Tuning a minibinder against a bacterial DUF433 protein

The starting design is a helical minibinder of 74 residues that rests its third and fourth helices against a largely helical surface of its target, a bacterial DUF433 domain-containing protein. Nothing here has been tested at the bench: the structures and the effects on binding are all computed.

Target sequence: MKYVHPRYPRITIDPDVCTGKPCIRGIRFPVTSLLAYLSSGMTYEALLTEFPFLEREDILEALSFSSEMLHENFFRFKKQLNNEVFA

Starting design: SESFEERIERVAKEYGLENSPDYEEGRRILEELYETKDFDRFFEKVYELIGTSPDGEKFAEALSKALLEVVLNQ

Predicted structure:
């Protein structure tokens, strides 16, 4: 099932795109690839040049999404689901 | 600047994790991310740790902060 988080409209989760990994606007470009490029020292400008389909807002939103999914929404949902399975 | 070891100790103290039974697993997950930059594997392992650890919520907070520090080279 395709999913778009209401707070992160640029981040899509579609089983038919990159095996359901979070991706940029339905494009076959996973958020985790974006994180890997940044962590290796690639600047925002270099990224936008290398991948012309990217917008600066995509980069900023992907960072916010990654942080929130671990910390607030995604983690809490996963922990609650885990408790239901083991109860 | 701050070494990896110093960062781990600082973040662990900040979130009350230095005596967690899962401290070494959290440390290993972050160390592997730092070395490999494999964010798919990082999220997979963090998700598993958070779901099984009694300190899972603290790990989510600590590893989220550490994730951004790695990504932004801070």
């Amino acid at each position: 099932m395709k999913y778009v988080h209401p707070r992160y409209p640029r981040i899509t989760i579609d089983p038919d795109v990159c095996t359901g990994k979070p991706c940029i606007r339905g494009i076959r470009f996973p958020v985790t690839s974006l994180l890997a490029y940044l962590s290796s020292g690639m600047t925002y400008e270099a990224l936008l040049t290398e991948f012309p389909f990217l917008e600066r807002e995509d980069i900023l939103e992907a960072l916010s999404f990654s942080s929130e999914m671990l910390h607030e929404n995604f983690f809490r949902f996963k922990k609650q689901l885990n408790n239901e399975v083991f109860a | 600047s701050e070494s990896f070891e110093e960062r781990i100790e600082r973040v662990a103290k900040e979130y009350g994790l230095e005596n967690s039974p899962d401290y070494e697993e959290g440390r290993r997950i972050l160390e592997e991310l730092y070395e490999t930059k494999d964010f798919d594997r990082f999220f997979e392992k963090v998700y598993e740790l958070i779901g099984t650890s009694p300190d899972g919520e603290k790990f989510a907070e600590a590893l989220s902060k550490a994730l951004l520090e790695v990504v932004l080279n801070q």

On binder helix 3, Phe39 and Phe43 cover a patch around target Thr32 and Leu35, while Asp40 forms a salt bridge with target Lys21. On helix 4, Val71 meets target Leu35 and Leu38. Side chains from both helices gather around target Leu70. Each candidate below mutates the running best, which at first is this starting design.

1. What happens when I50V, G56Y and E61W are combined? Binder Ile50 rests against target Phe75, Glu61 lies against target His71, and Gly56 has no lasting contact. Prediction: The candidate is expected to be a much weaker binder, and it has no reliable docked position. Trimming one contact while adding two bulky rings may spoil the fit, though the three effects cannot be separated.

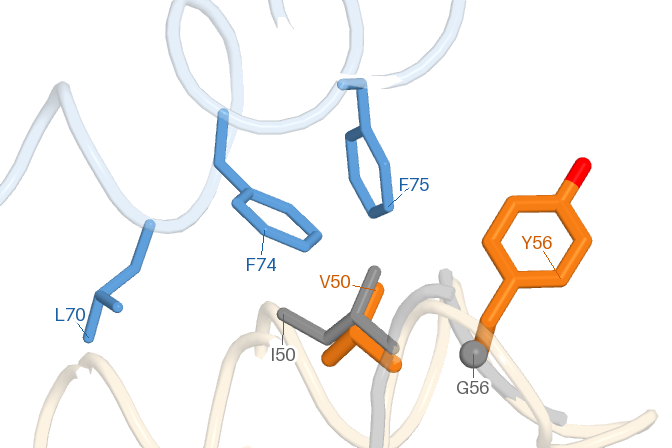
I50V and G56Y with target Leu70, Phe74 and Phe75, showing old side chains in gray, new ones in orange and target residues in blue. Each close-up shows one of several predicted models, with close polar atoms joined by dashes; the discussion ignores those that don't recur across predictions.

2. How does helix 4 respond to E57R and L67Q? Binder Glu57 only grazes target Arg76, whereas Leu67 sits against target Ser66 and Leu70. Prediction: The pair is predicted to stabilize the complex and is carried forward. Gln67 hydrogen bonds to target Ser66, Arg57 has no regular partner, and binder Tyr47 gains a hydrogen bond to the backbone of target Met69. An amide plausibly suits the serine hydroxyl better than leucine does, although neither mutation is tested alone.

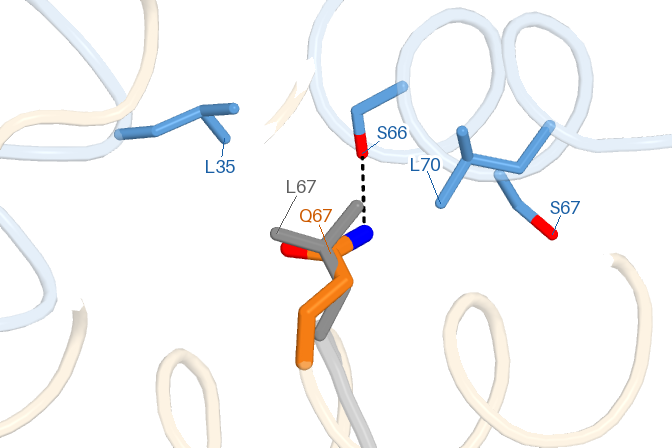
L67Q with target Leu35, Ser66, Ser67 and Leu70.

3. What does G51R do? Binder Gly51, in helix 3, makes no consistent contact with the target. Prediction: This is a poorer predicted binder, so glycine stays. The arginine finds no lasting partner either, and the contacts leave the decline unexplained.

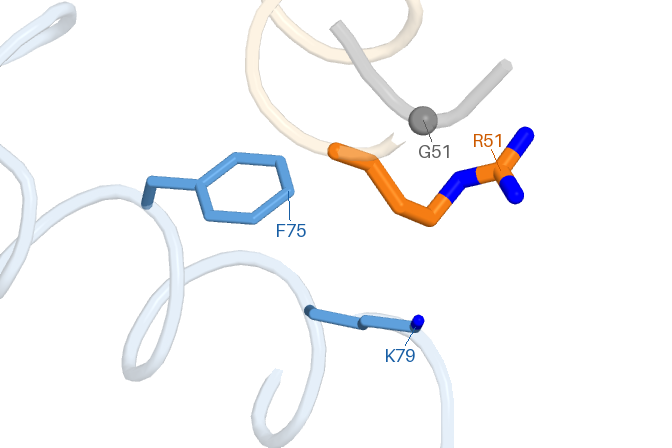
G51R with target Phe75 and Lys79.

4. What comes of Y47W, I50M and L63K together? Binder Tyr47 bonds to the target's Met69 backbone and lies against its Leu70 and Phe74. Ile50 meets target Phe75, and binder Leu63 brushes target Leu70. Prediction: The mutations are predicted to destabilize the complex severely, leaving no dependable binding geometry. Losing the tyrosine hydroxyl and placing a charge near a leucine could each contribute.

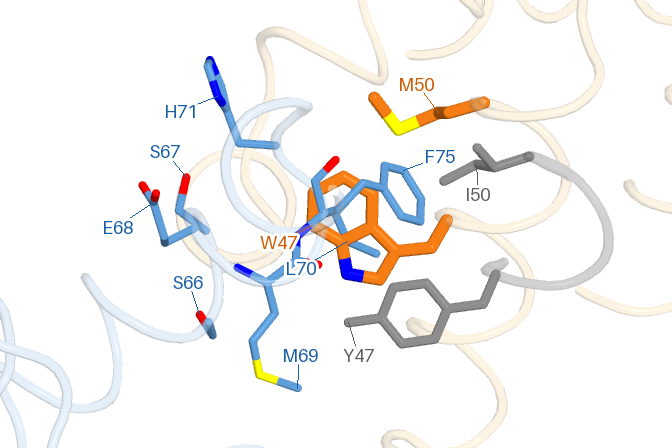
Y47W and I50M overlaid on the earlier pose, with target residues including Met69, Leu70 and Phe75.

5. And if Y47W comes with K37E and V71I instead? Besides Tyr47, this alters the binder's loop residue Lys37, which touches target Ser39, and Val71, which touches target Leu38. Prediction: A much weaker binder is expected, with its placement uncertain. Tryptophan is common to this candidate and the previous one, so the larger ring may fit badly, but other mutations accompany it both times.

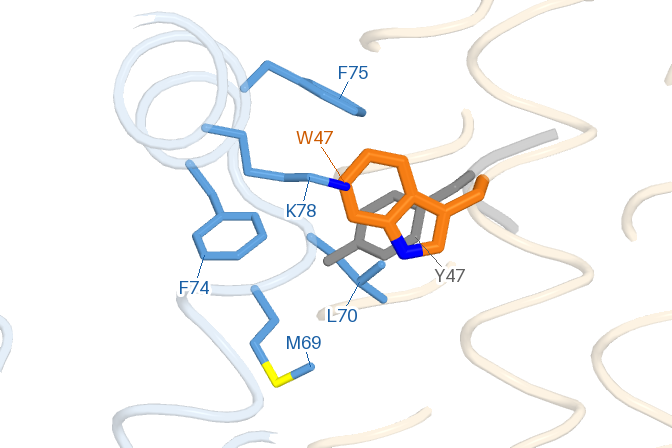
Y47W overlaid on the earlier pose, with target Met69, Leu70, Phe74, Phe75 and Lys78.

6. What is the effect of Y47F alone? It keeps the binder's ring, which lies against target Leu70 and Phe74, and removes the hydroxyl available to the target's Met69 backbone. Prediction: The candidate is a poorer predicted binder and cannot be placed with confidence. Since only the hydroxyl differs, its hydrogen bond probably helps seat the running best.

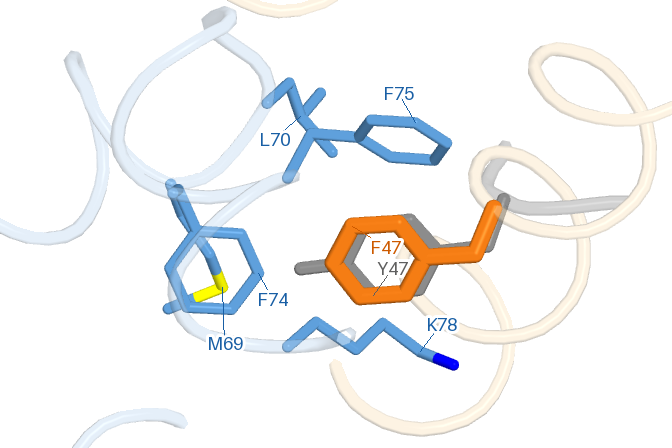
Y47F with target Met69, Leu70, Phe74, Phe75 and Lys78.

7. How does F39Q fare? Binder Phe39 spreads its ring over target Thr32, Leu35, Ala36 and Ser39. Prediction: This single mutation is predicted to destabilize the complex greatly, and no clear docking emerges. A flexible, polar glutamine is probably a poor substitute for a broad hydrophobic face on this stretch of target helix.

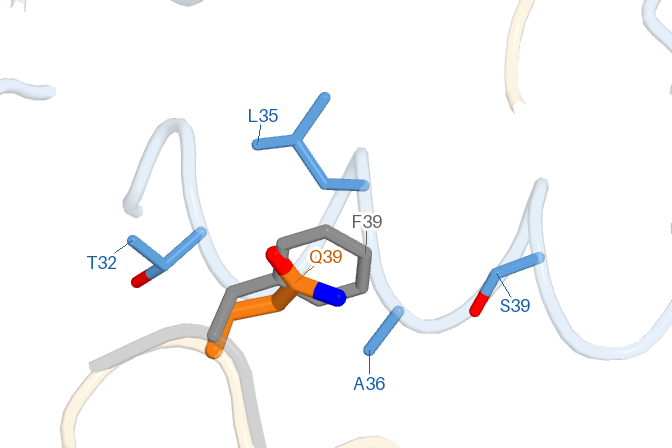
F39Q superimposed on the earlier pose, with target Thr32, Leu35, Ala36 and Ser39.

8. What about F39S with F42L? Binder Phe39 covers the patch around target Leu35, while Phe42 only skims target Leu70. Prediction: The result is a far poorer predicted binder with no settled orientation. Given the glutamine result, losing the Phe39 ring is a likely cause, though F42L may add to it.

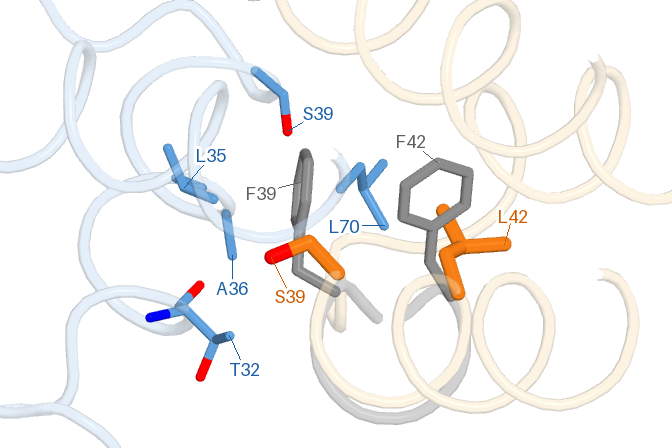
F39S and F42L overlaid on the earlier pose, with target Thr32, Leu35, Ala36, Ser39 and Leu70.

9. What follows from L68A and V71I? On binder helix 4, Leu68 leans on target Ser67 and Val71 on target Leu38. Prediction: This candidate is expected to be a much weaker binder, and its position is unresolved. Both replacements are nonpolar, which points to shape: alanine may leave a gap, or isoleucine may crowd its neighbours.

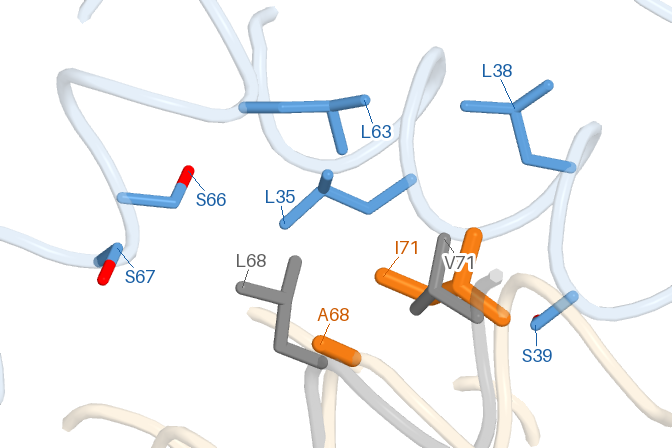
V71I and L68A with target residues including Leu35, Leu38 and Ser67.

10. How do F42M, F43Y and S64H play out? Binder Phe42 lightly touches target Leu70, and Phe43 nestles among target Thr32, Leu35, Met69 and Leu70. Binder Ser64 also meets that Leu70 and hydrogen bonds to the target's Ser67 backbone. Prediction: Together they are predicted to destabilize the complex heavily, with no trustworthy arrangement remaining. A hydroxyl in a greasy pocket, or a ring replacing a small hydrogen bonding group, could be responsible.

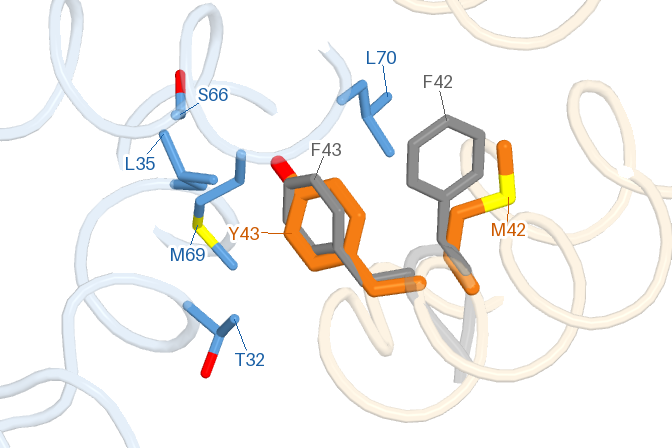
F43Y and F42M superimposed on the earlier pose, with target Thr32, Leu35, Ser66, Met69 and Leu70.

11. Where does E18D leave the design? Glu18 sits in a binder loop and has no persistent contact with the target. Prediction: The candidate is a far poorer predicted binder, without a reliable docked position. The charge is unchanged, and the interface contacts offer no explanation.

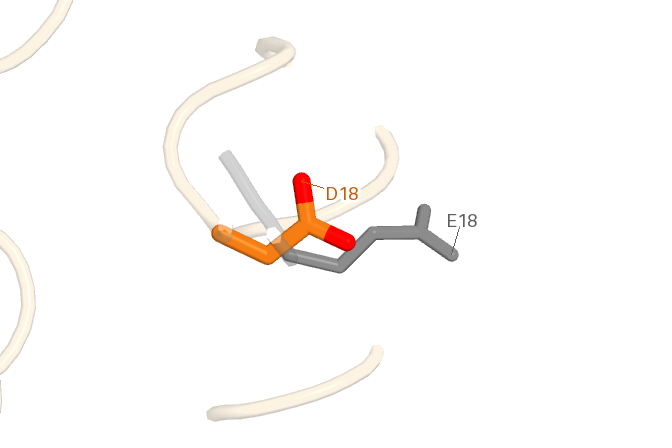
E18D, with no target residue near enough to draw.

12. What does the same exchange do in helix 4, as E61D? In the running best, binder Glu61 has no regular target partner. Prediction: This one is expected to be a stronger binder and becomes the running best. Asp61 makes no lasting contact at this stage either, so the reason for the gain is unclear.

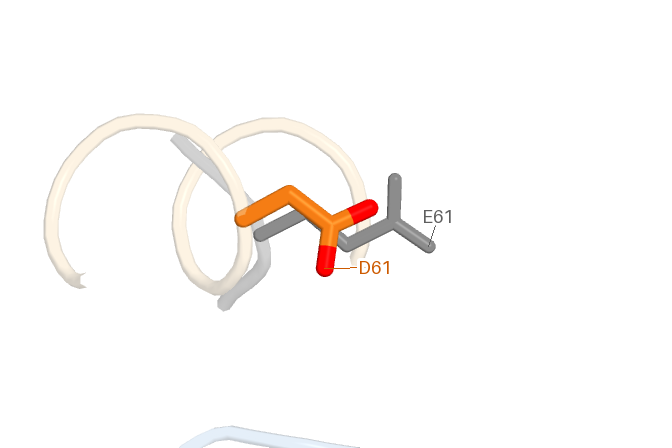
E61D, with no target residue within drawing range.

13. How is V46M received? Binder Val46, in helix 3, sits against target Leu70. Prediction: Methionine is predicted to destabilize the complex sharply, and the binder's placement becomes uncertain. With several side chains already surrounding that leucine, there may be no room for a longer one.

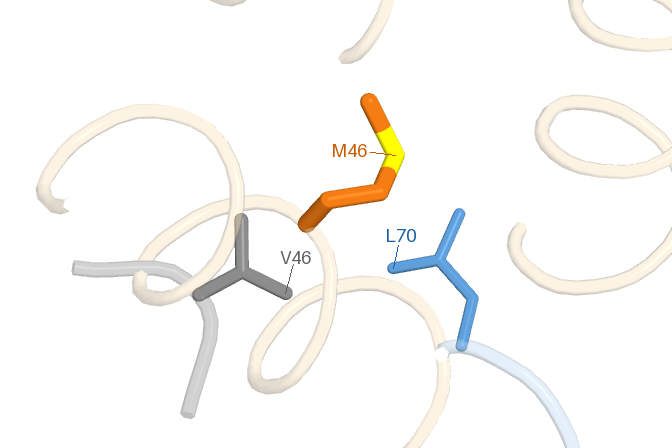
V46M with target Leu70.

14. What if F39S is paired with R57K? Binder Phe39 still covers target Thr32, Leu35, Ala36 and Ser39, while Arg57 now grazes target Glu72 and Phe75. Prediction: A much weaker binder is expected, with no convincing fit. All three candidates lacking Phe39 fare badly, which suggests that its ring is an anchor.

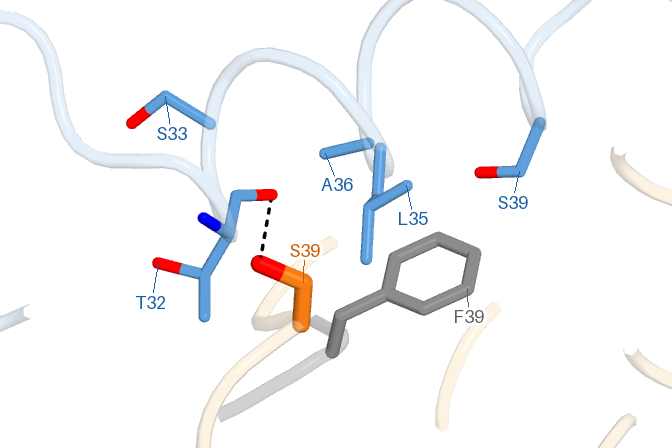
F39S with target Thr32, Ser33, Leu35, Ala36 and Ser39.

15. What do R57S, A60L and V70A do to helix 4? All three binder residues make only glancing contacts: Arg57 with target Glu72 and Phe75, Ala60 with target Leu70, and Val70 with target Ser39. Prediction: The trio gives a far poorer predicted binder whose docking is unresolved. Leu60 might crowd target Leu70, but no mutation can be singled out.

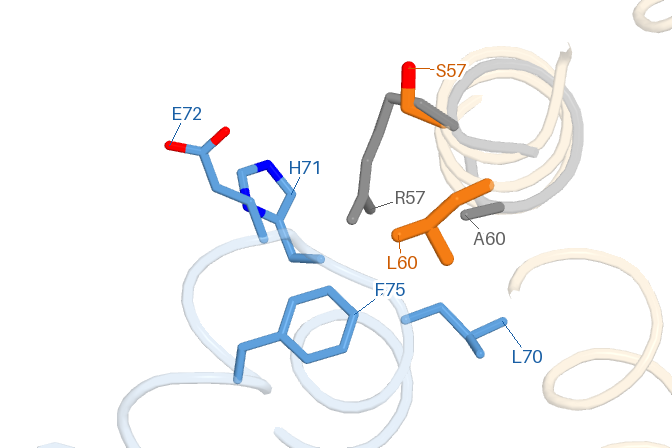
A60L and R57S overlaid on the earlier pose, with target Leu70, His71, Glu72 and Phe75.

16. How does V46A compare with the running best? It shortens the binder's valine that rests on target Leu70. Prediction: Alanine is predicted to stabilize the complex, and the mutation is kept. Ala46 still reaches target Leu70. With alanine ahead of valine and methionine far behind, a small side chain probably lets this leucine settle more comfortably against the binder.

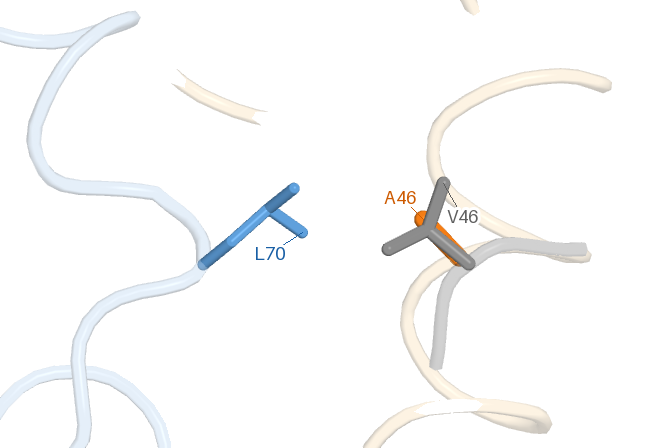
V46A with target Leu70.

17. What is the outcome of K37Q with F42Y? Binder Lys37 lies against target Ser39, and Phe42 just reaches target Leu70. Prediction: The candidate is expected to be a much weaker binder and lacks a well-defined bound position. The lost charge or a poorly accommodated hydroxyl may matter, but neither is examined separately.

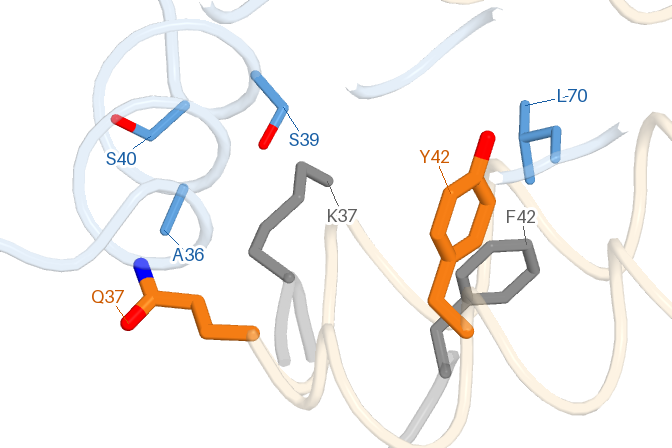
K37Q and F42Y with target Ala36, Ser39, Ser40 and Leu70.

18. What happens with F4L, Y34D and E48A? Phe4, Tyr34 and Glu48 lie in binder helices 1, 2 and 3 respectively, and none keeps contact with the target. Prediction: This is a better predicted binder, and all three mutations join the running best. The new side chains have no steady target partners either, but binder Asn73 gains a hydrogen bond to the backbone of target Leu38. The benefit may be indirect, perhaps a small shift in how the binder sits, and it belongs to the set as a whole.

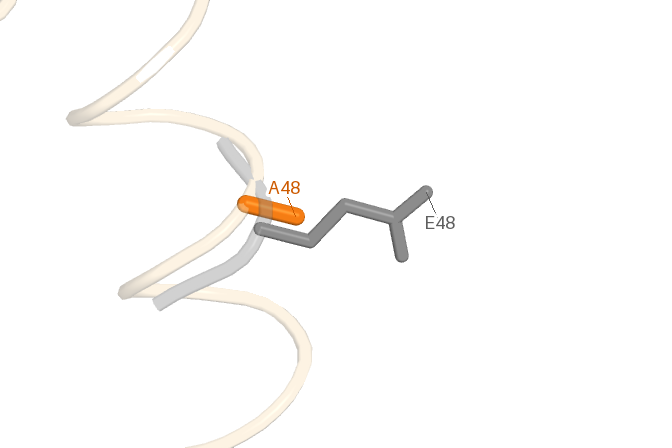
E48A, with no target residue close enough to show.

19. What does V71N change? Binder Val71 fits against target Leu35 and Leu38, and its backbone hydrogen bonds to that of target Ser39. Prediction: Asparagine is predicted to destabilize the complex greatly, leaving no reliable geometry, so valine stays. A polar amide probably pays a price for shedding water beside two leucine side chains that cannot bond with it.

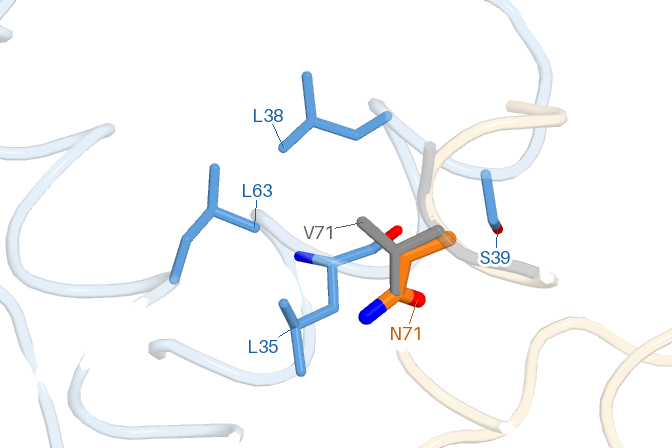
V71N superimposed on the earlier pose, with target Leu35, Leu38, Ser39 and Leu63.

The best design overall is candidate 18, which carries F4L, Y34D, V46A, E48A, E57R, E61D and L67Q. It is a far better predicted binder than the starting design, and its interface is modelled with confidence.

Final design: SESLEERIERVAKEYGLENSPDYEEGRRILEELDETKDFDRFFEKAYALIGTSPDGRKFADALSKAQLEVVLNQ

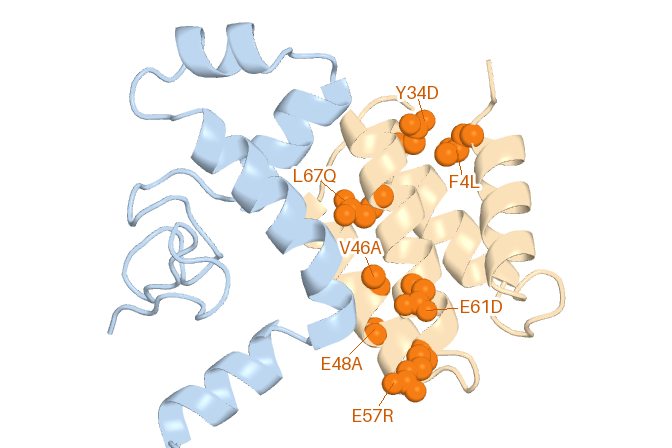
The whole final complex, with the target in pale blue, the binder in pale orange and side chains that differ from the start as orange spheres.

So what does this target want from a binder? The predictions favor a closely fitted hydrophobic centre. In the final design, the binder's aromatic Phe39 covers target Thr32, Leu35, Ala36 and Ser39, Phe43 spans target Leu35 and Leu70, and a compact, nonpolar Val71 meets target Leu35 and Leu38. Around target Leu70, they favor a small alanine at binder position 46, alongside Tyr47 and Ile50. Tyrosine is preferred to phenylalanine at 47, although its hydrogen bond to target Met69 is absent from the final interface.

Polar contacts frame this centre. Binder Asp40 pairs with target Lys21 and Thr32, Gln67 bonds to target Ser66, Asp61 ends up bonding to target His71, and binder Asn73 reaches the target's Leu38 backbone.

The single mutations argue against polar replacements at binder positions 39 and 71, a long side chain at 46, and arginine at 51. Positions without target contacts also need care, since mutations there move predicted binding in both directions, and even the conservative E18D carries a large predicted cost.